# Editing a minibinder against a Fastidiosibacteraceae acyl-CoA thioesterase

The surface this binder covers consists of the target's N-terminal strand, a neighbouring strand and the helices alongside. It offers backbone groups for strand pairing, aromatic side chains and scattered charges. The target is an acyl-CoA thioesterase from Fastidiosibacteraceae, and the binder is a 92-residue minibinder. All structures and binding effects described here are computed, not measured.

Target sequence: MYFQNLNVDDAHIDFQGIVDGLYYPFYMEKVRHDYLKDAFGLDIVEQANKGNLFVLASYEIKFKHSLKKGDALKVTCQLKEIKGVKFIVYQEILVDGKVCAQAEFIVTCVPKSGGRPFIPEEIKQKSAQIADS

Starting design: DLPESKGVEMEDENGLRAELEFGKDKNGRTRYKFTAEAENKKARKTARILDRALKAFAKGDPVLDELAAELKKNSPSIYRQFRHFVDVAEAN

Predicted complex (target, then binder):
Amino acid sequence: MYFQNLNVDDAHIDFQGIVDGLYYPFYMEKVRHDYLKDAFGLDIVEQANKGNLFVLASYEIKFKHSLKKGDALKVTCQLKEIKGVKFIVYQEILVDGKVCAQAEFIVTCVPKSGGRPFIPEEIKQKSAQIADS
Amino acid sequence: DLPESKGVEMEDENGLRAELEFGKDKNGRTRYKFTAEAENKKARKTARILDRALKAFAKGDPVLDELAAELKKNSPSIYRQFRHFVDVAEAN
């Protein structure tokens, strides 16, 4: 399971000393983009320059515990499954081993030229290898 | 402040849980940290082979081929997780 250790950005703390819920997907996105590069060799900036856009179709976040100023975050990321032309990425945020948030992100790839959505081959190949394991 | 880092957790059905973490130290040098929790003697052996394989990979040591084969014999699940990591790292 892929993960990154991050610190809470003080700019994301509200007057109560907790992270605004709008920033949970921000931390998750940073890790998800690095995950695509590190686990699949897919640099999303490079892919966009080649005419292939990674598009977030939808997501769901379950908030279990607040994140506060000074928290050291462990953000996990794993390919959960492929459904048609979409793939689902599961992520958690943990503080001191406690799960503070859980999320599913539904992603697809779209050609800038206006073609149909698709799953990058790198993701299909990795998913097939995981399933055979 | 804790340094920012990234890594992977690996586990098998035989009682091994291992973590490999990469980051920069305070001097900007690349470092890694390997830790393992093993429930039994078999899992502890797998952890030792995995640690040696990771070190061989980092050094470009050709003994990696032998260590990878031994890892596959001891834990096919850990081998697949390790192999995926190595394959992606070599492609980049």

At the start, binder S5, G7 and E9 form backbone hydrogen bonds with target N5, F3 and M1, respectively. Binder K6 makes a salt bridge with target D38, binder E9 and E19 do so with target K74, and the binder's third helix rests against the target's helices. Each mutant is made from the current lead, initially the starting design, and compared with it. Edits always refer to binder residues.

## S5W and R80Q

What follows from tryptophan in the loop before strand 1 and glutamine in helix 3?

Prediction: The pair is expected to enhance affinity and becomes the current lead. Binder W5 keeps the backbone bond to target N5 but loses serine's additional hydrogen bond, while position 80 leaves target S133. Elsewhere, binder E4 gains a salt bridge with target K30, binder K6 meets target D34, and binder Q81 bonds to target M1's backbone. These gains may explain the result, though neither edit is tested alone here.

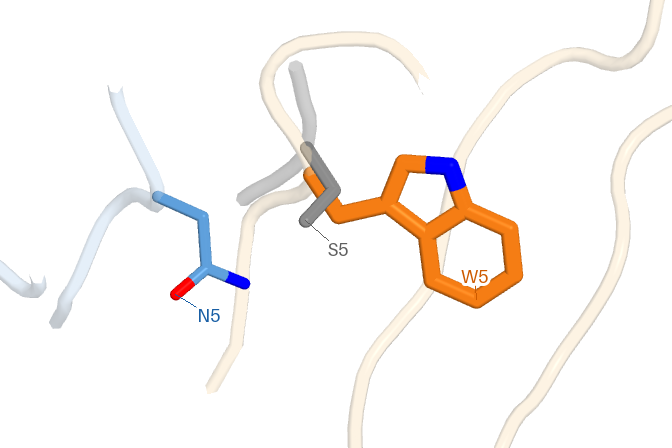
S5W beside target N5, with the old side chain gray, the new one orange and target residues blue. Dashes in these pictures mark polar contacts in a single prediction; the text goes by what most predictions agree on, which may be fewer bonds.

## W5S and G7V

What if serine returns to position 5 and valine enters strand 1?

Prediction: This mutant is expected to reduce affinity sharply, and no reliable binding arrangement emerges. In the current lead, binder W5 and G7 pair with the backbone of target N5 and F3. Serine already suited that pairing in the starting design, so the likelier cause is branched valine crowding glycine's place.

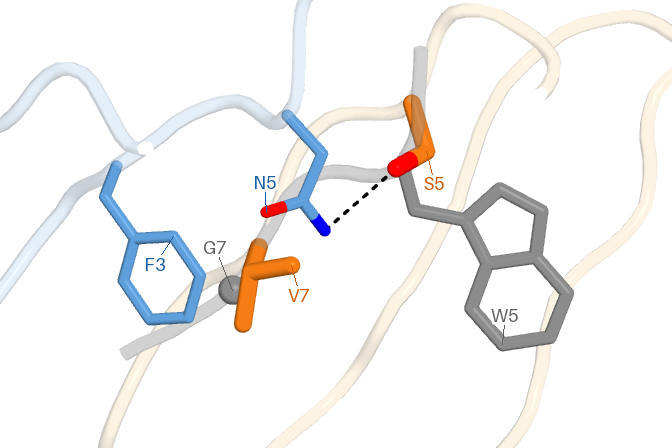
G7V and W5S with target F3 and N5.

## L20I, D87E and N92D

How do three conservative edits fare together?

Prediction: They are expected to reduce affinity greatly, leaving the binder's placement uncertain. Beforehand, L20 in binder strand 2 grazes target F3, D87 in helix 3 forms a salt bridge with target K126, and the binder's terminal N92 hydrogen-bonds to target D38. Aspartate at 92 could repel that acidic partner, but the edits cannot be separated.

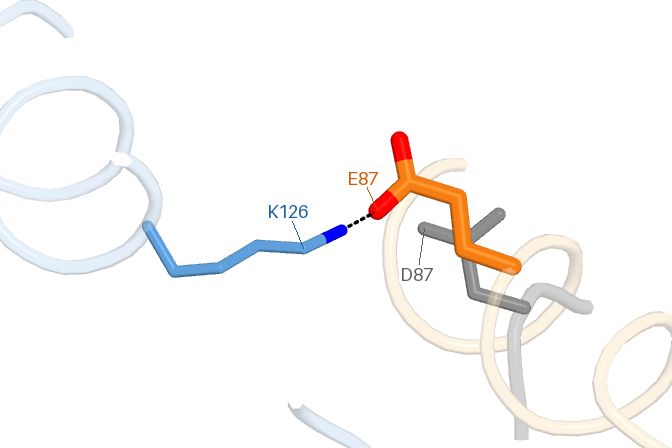
D87E with target K126.

## Q81F

What does phenylalanine do at this helix 3 position?

Prediction: It is expected to reduce affinity substantially, and the complex no longer takes a dependable shape. Binder Q81 hydrogen-bonds to the backbone of target M1. Phenylalanine's ring cannot supply that bond, and its bulk may also fit poorly at the end of the target strand.

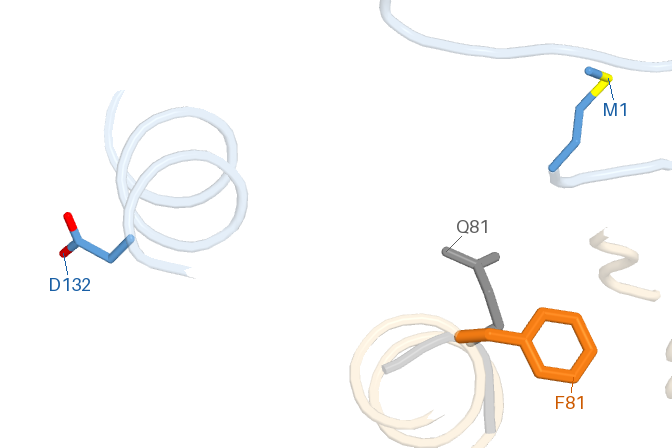
Q81F with target M1 and D132.

## K6Y

How does tyrosine compare with lysine in strand 1?

Prediction: Tyrosine is expected to reduce affinity severely, with no convincing docked structure. Binder K6 lies against target Q4 and D34 and forms a salt bridge with target D38. A flexible, positive side chain plausibly suits this acidic patch better than a rigid, neutral ring.

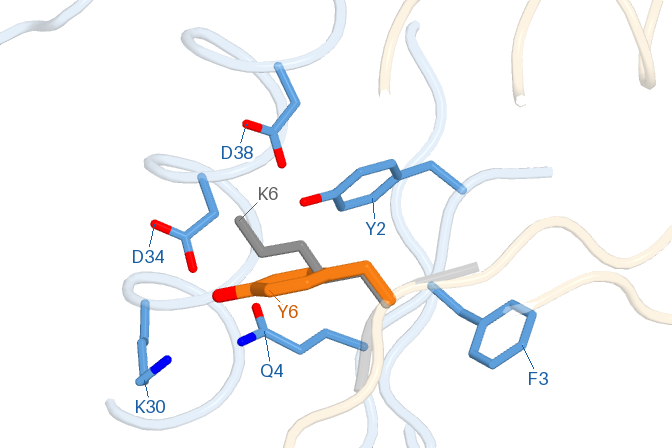
K6Y, laid onto the earlier design's pose, with target residues including Q4, D34 and D38.

## D87L

What happens when an acid in helix 3 becomes hydrophobic?

Prediction: The edit is expected to reduce affinity. Position 87 trades its salt bridge with target K126 for contact with target A39. Binder K6 also gains a salt bridge with target D34, and binder H84 meets target I130, but these additions apparently do not repay the lost charge pair.

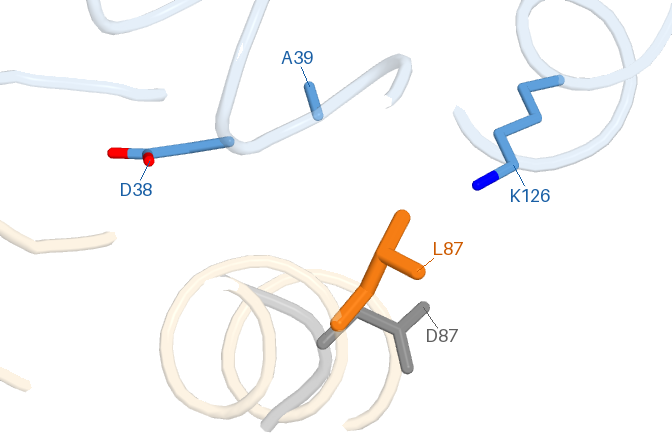
D87L with target D38, A39 and K126.

## E4S and E9Y

What comes of replacing glutamates in both the opening loop and strand 1?

Prediction: Together these edits are expected to reduce affinity sharply, and the binder cannot be placed reliably. Binder E4 had touched target L6 and paired with target K30; binder E9 had contacted target M1, F3 and K74. Losing two salt bridges or accommodating tyrosine's ring could be responsible.

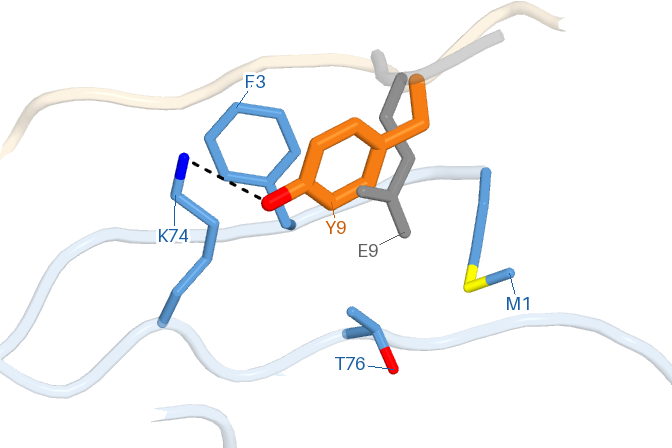
E9Y with target M1, F3, K74 and T76.

## E9L

What does leucine alone do at position 9?

Prediction: It is expected to leave affinity about the same and is not kept. Binder L9 retains the backbone bond to target M1 and the contact with target F3, while losing the packing against M1 and the salt bridge to target K74. That charge pair therefore seems dispensable here.

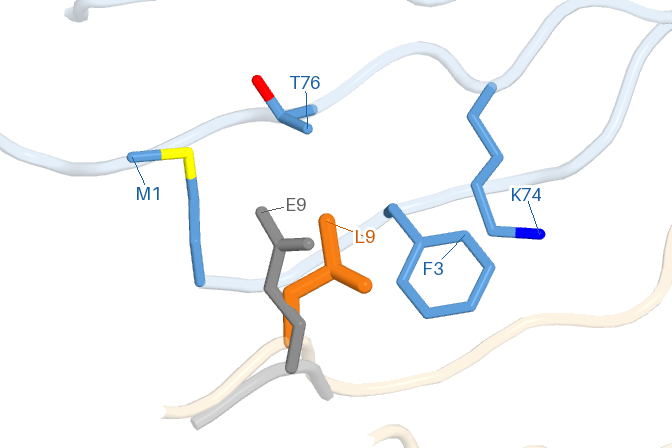
E9L with target M1, F3, K74 and T76.

## E4N

How does a shorter, neutral side chain fare in the opening loop?

Prediction: Asparagine is expected to enhance affinity, and this mutant becomes the current lead. Position 4 gives up its contact with target L6 and salt bridge with target K30 for a backbone hydrogen bond to target N5. Extending the strand pairing appears to be worth more than those contacts.

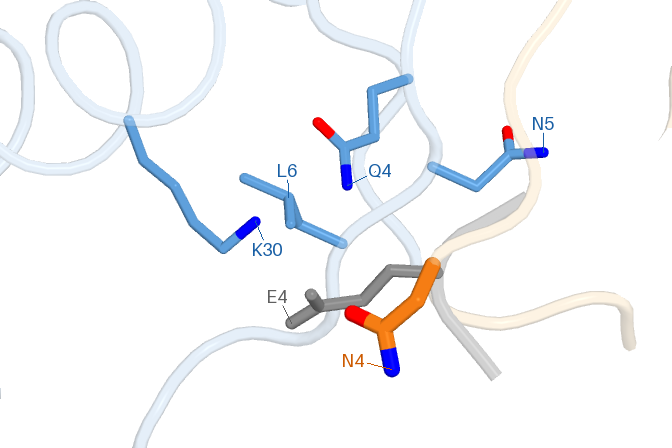
E4N with target Q4, N5, L6 and K30.

## W5S, Y79D and E90R

What if serine at position 5 accompanies two charge changes in helix 3?

Prediction: Affinity is expected to stay roughly level, so the current lead stands. Binder S5 keeps the backbone bond to target N5 and adds another hydrogen bond to it. Positions 79 and 90 have no lasting contact with the target before or after. Tryptophan seems unnecessary, although offsetting effects remain possible.

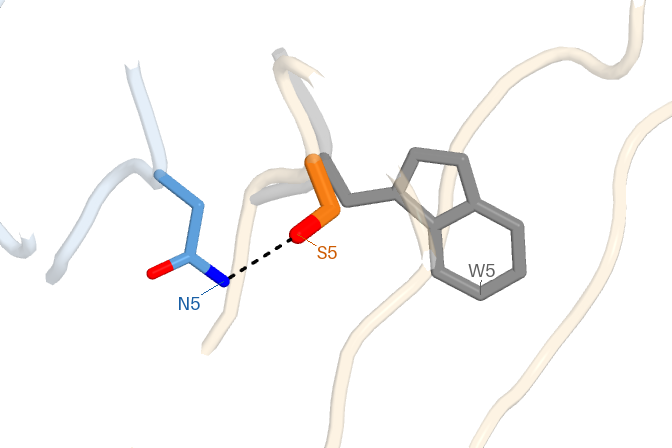
W5S with target N5.

## Q80R

What does restoring the original arginine in helix 3 do?

Prediction: The reversal is expected to leave affinity essentially unchanged, and glutamine stays. Binder Q80 has no persistent target partner, whereas R80 reaches target D132 and binder Q81 now meets target S133. Contacts with the target's C-terminal tail seem to add little.

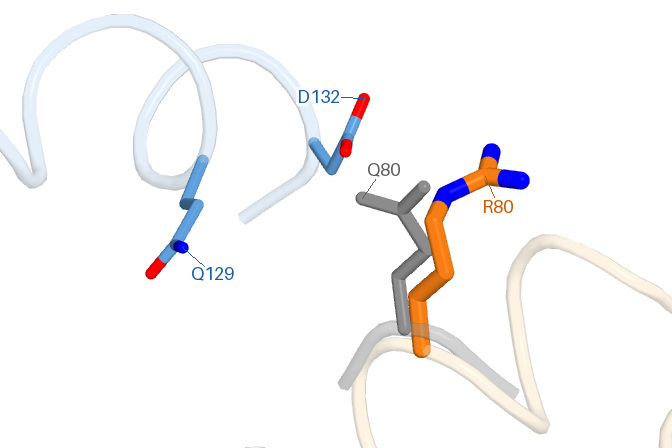
Q80R with target Q129 and D132.

## E19V

How does valine compare with glutamate in strand 2?

Prediction: Similar affinity is expected, and the edit is not carried forward. Position 19 still rests against target F3 but loses its salt bridge with target K74, while binder D87 regains one with target K126. Either the lost pair matters little or the regained one compensates.

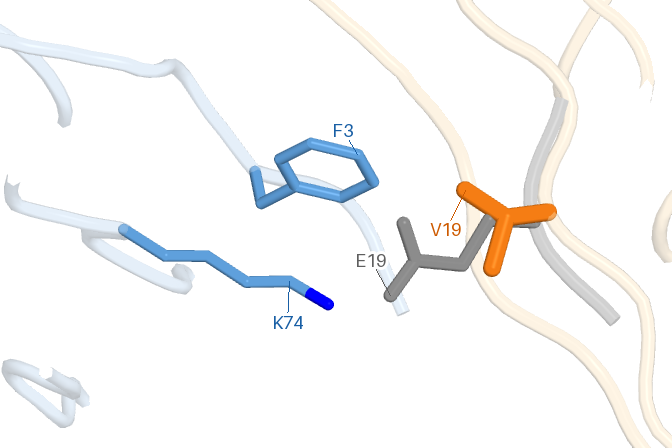
E19V with target F3 and K74.

## W5S, L20I and H84L

What results from editing the opening loop, strand 2 and helix 3 at once?

Prediction: This combination is expected to enhance affinity and becomes the current lead. Binder S5 recovers its extra hydrogen bond to target N5, and I20, like leucine, only grazes target F3. Where binder H84 brushed target Y2 and A39, L84 settles against A39. Binder D87 pairs with target K126 again, while binder K6 loses contact with target D34. A better hydrophobic fit at 84 is plausible, but no mutant isolates it.

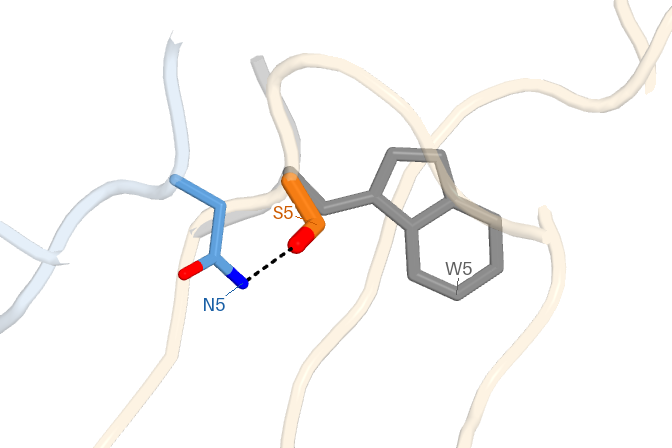
W5S beside target N5.

## G7F and N92Y

What do aromatic rings do in strand 1 and at the binder's C-terminus?

Prediction: They are expected to reduce affinity greatly, with no trustworthy bound arrangement. Binder G7 had paired with the backbone of target F3, and binder N92 had bonded to target D38. Crowding at position 7 would fit the earlier valine mutant, though tyrosine may contribute too.

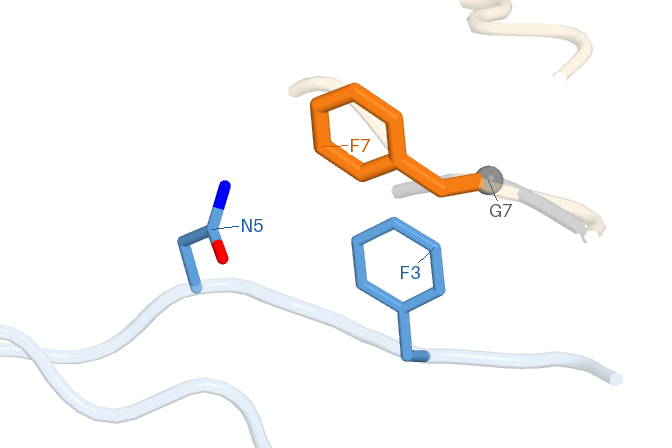
G7F with target F3 and N5.

## S5L and E9D

How does leucine at position 5 combine with a shorter acid at 9?

Prediction: The pair is expected to reduce affinity substantially. Both backbone bonds survive. Binder L5 replaces serine's extra hydrogen bond to target N5 with packing. Binder D9 keeps the contact with target F3 and salt bridge with target K74, and exchanges packing against target M1 for another bond to its backbone. These modest shifts do not explain so large a loss.

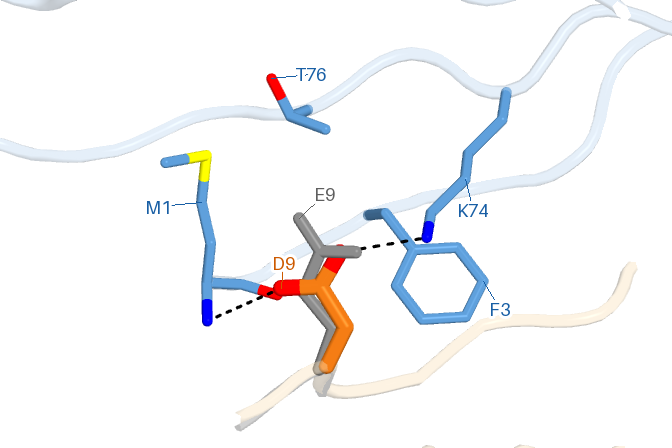
E9D with target M1, F3, K74 and T76.

## N4P and E9P

What happens with proline at both ends of the paired segment?

Prediction: The prolines are expected to reduce affinity severely, and the binding mode becomes unclear. Binder N4 and E9 had made backbone bonds with target N5 and M1. Proline lacks an amide hydrogen and restricts backbone shape, so either edit could disrupt the pairing.

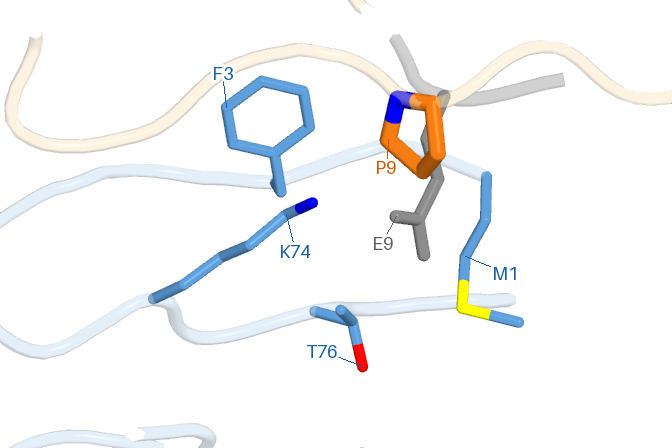
E9P, laid onto the earlier design's pose, with target M1, F3, K74 and T76.

## N92H

How does histidine fare as the binder's C-terminal residue?

Prediction: It is expected to reduce affinity sharply. Binder H92 hydrogen-bonds to target D38, as asparagine does, and also lies against it. The contacts offer no clear reason for the drop.

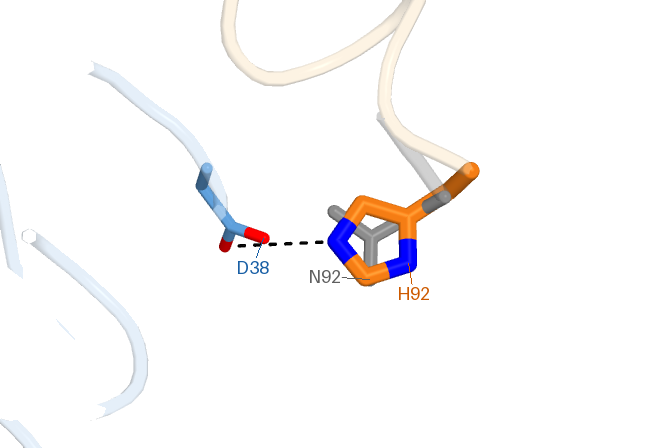
N92H with target D38.

## The final design

The best design is the lead produced by W5S, L20I and H84L. Relative to the start it carries E4N, L20I, R80Q and H84L, which together are expected to enhance affinity greatly, and its interface is modelled with confidence.

Final sequence: DLPNSKGVEMEDENGLRAEIEFGKDKNGRTRYKFTAEAENKKARKTARILDRALKAFAKGDPVLDELAAELKKNSPSIYQQFRLFVDVAEAN

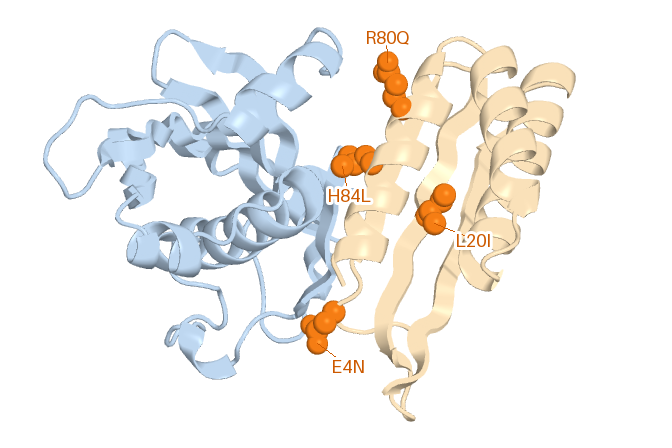
The final complex, with the target pale blue, the binder pale orange and side chains that differ from the start as orange spheres.

## What this target wants from a binder

The predictions favor backbone pairing between binder positions 4 to 9 and target M1, F3 and N5. They prefer asparagine at 4, serine or tryptophan at 5, lysine at 6 facing target D38, and probably glycine at 7. Glutamates at 9 and 19 touch target F3 and K74, but leucine at 9 or valine at 19, each keeping the F3 contact, does about as well.

Toward the binder's C-terminus, the predictions favor glutamine at 81 for target M1's backbone, aspartate at 87 for target K126, and asparagine at 92 for target D38. Nonpolar binder L84, V88 and A91 cover target Y2, D38 and A39, though their separate contributions are untested.

The predictions argue against tyrosine at 6, phenylalanine at 81, leucine at 87 and histidine at 92. On the evidence of combined edits only, they also disfavor bulk at 7, proline in the paired segment, and the pairs S5L with E9D and E4S with E9Y.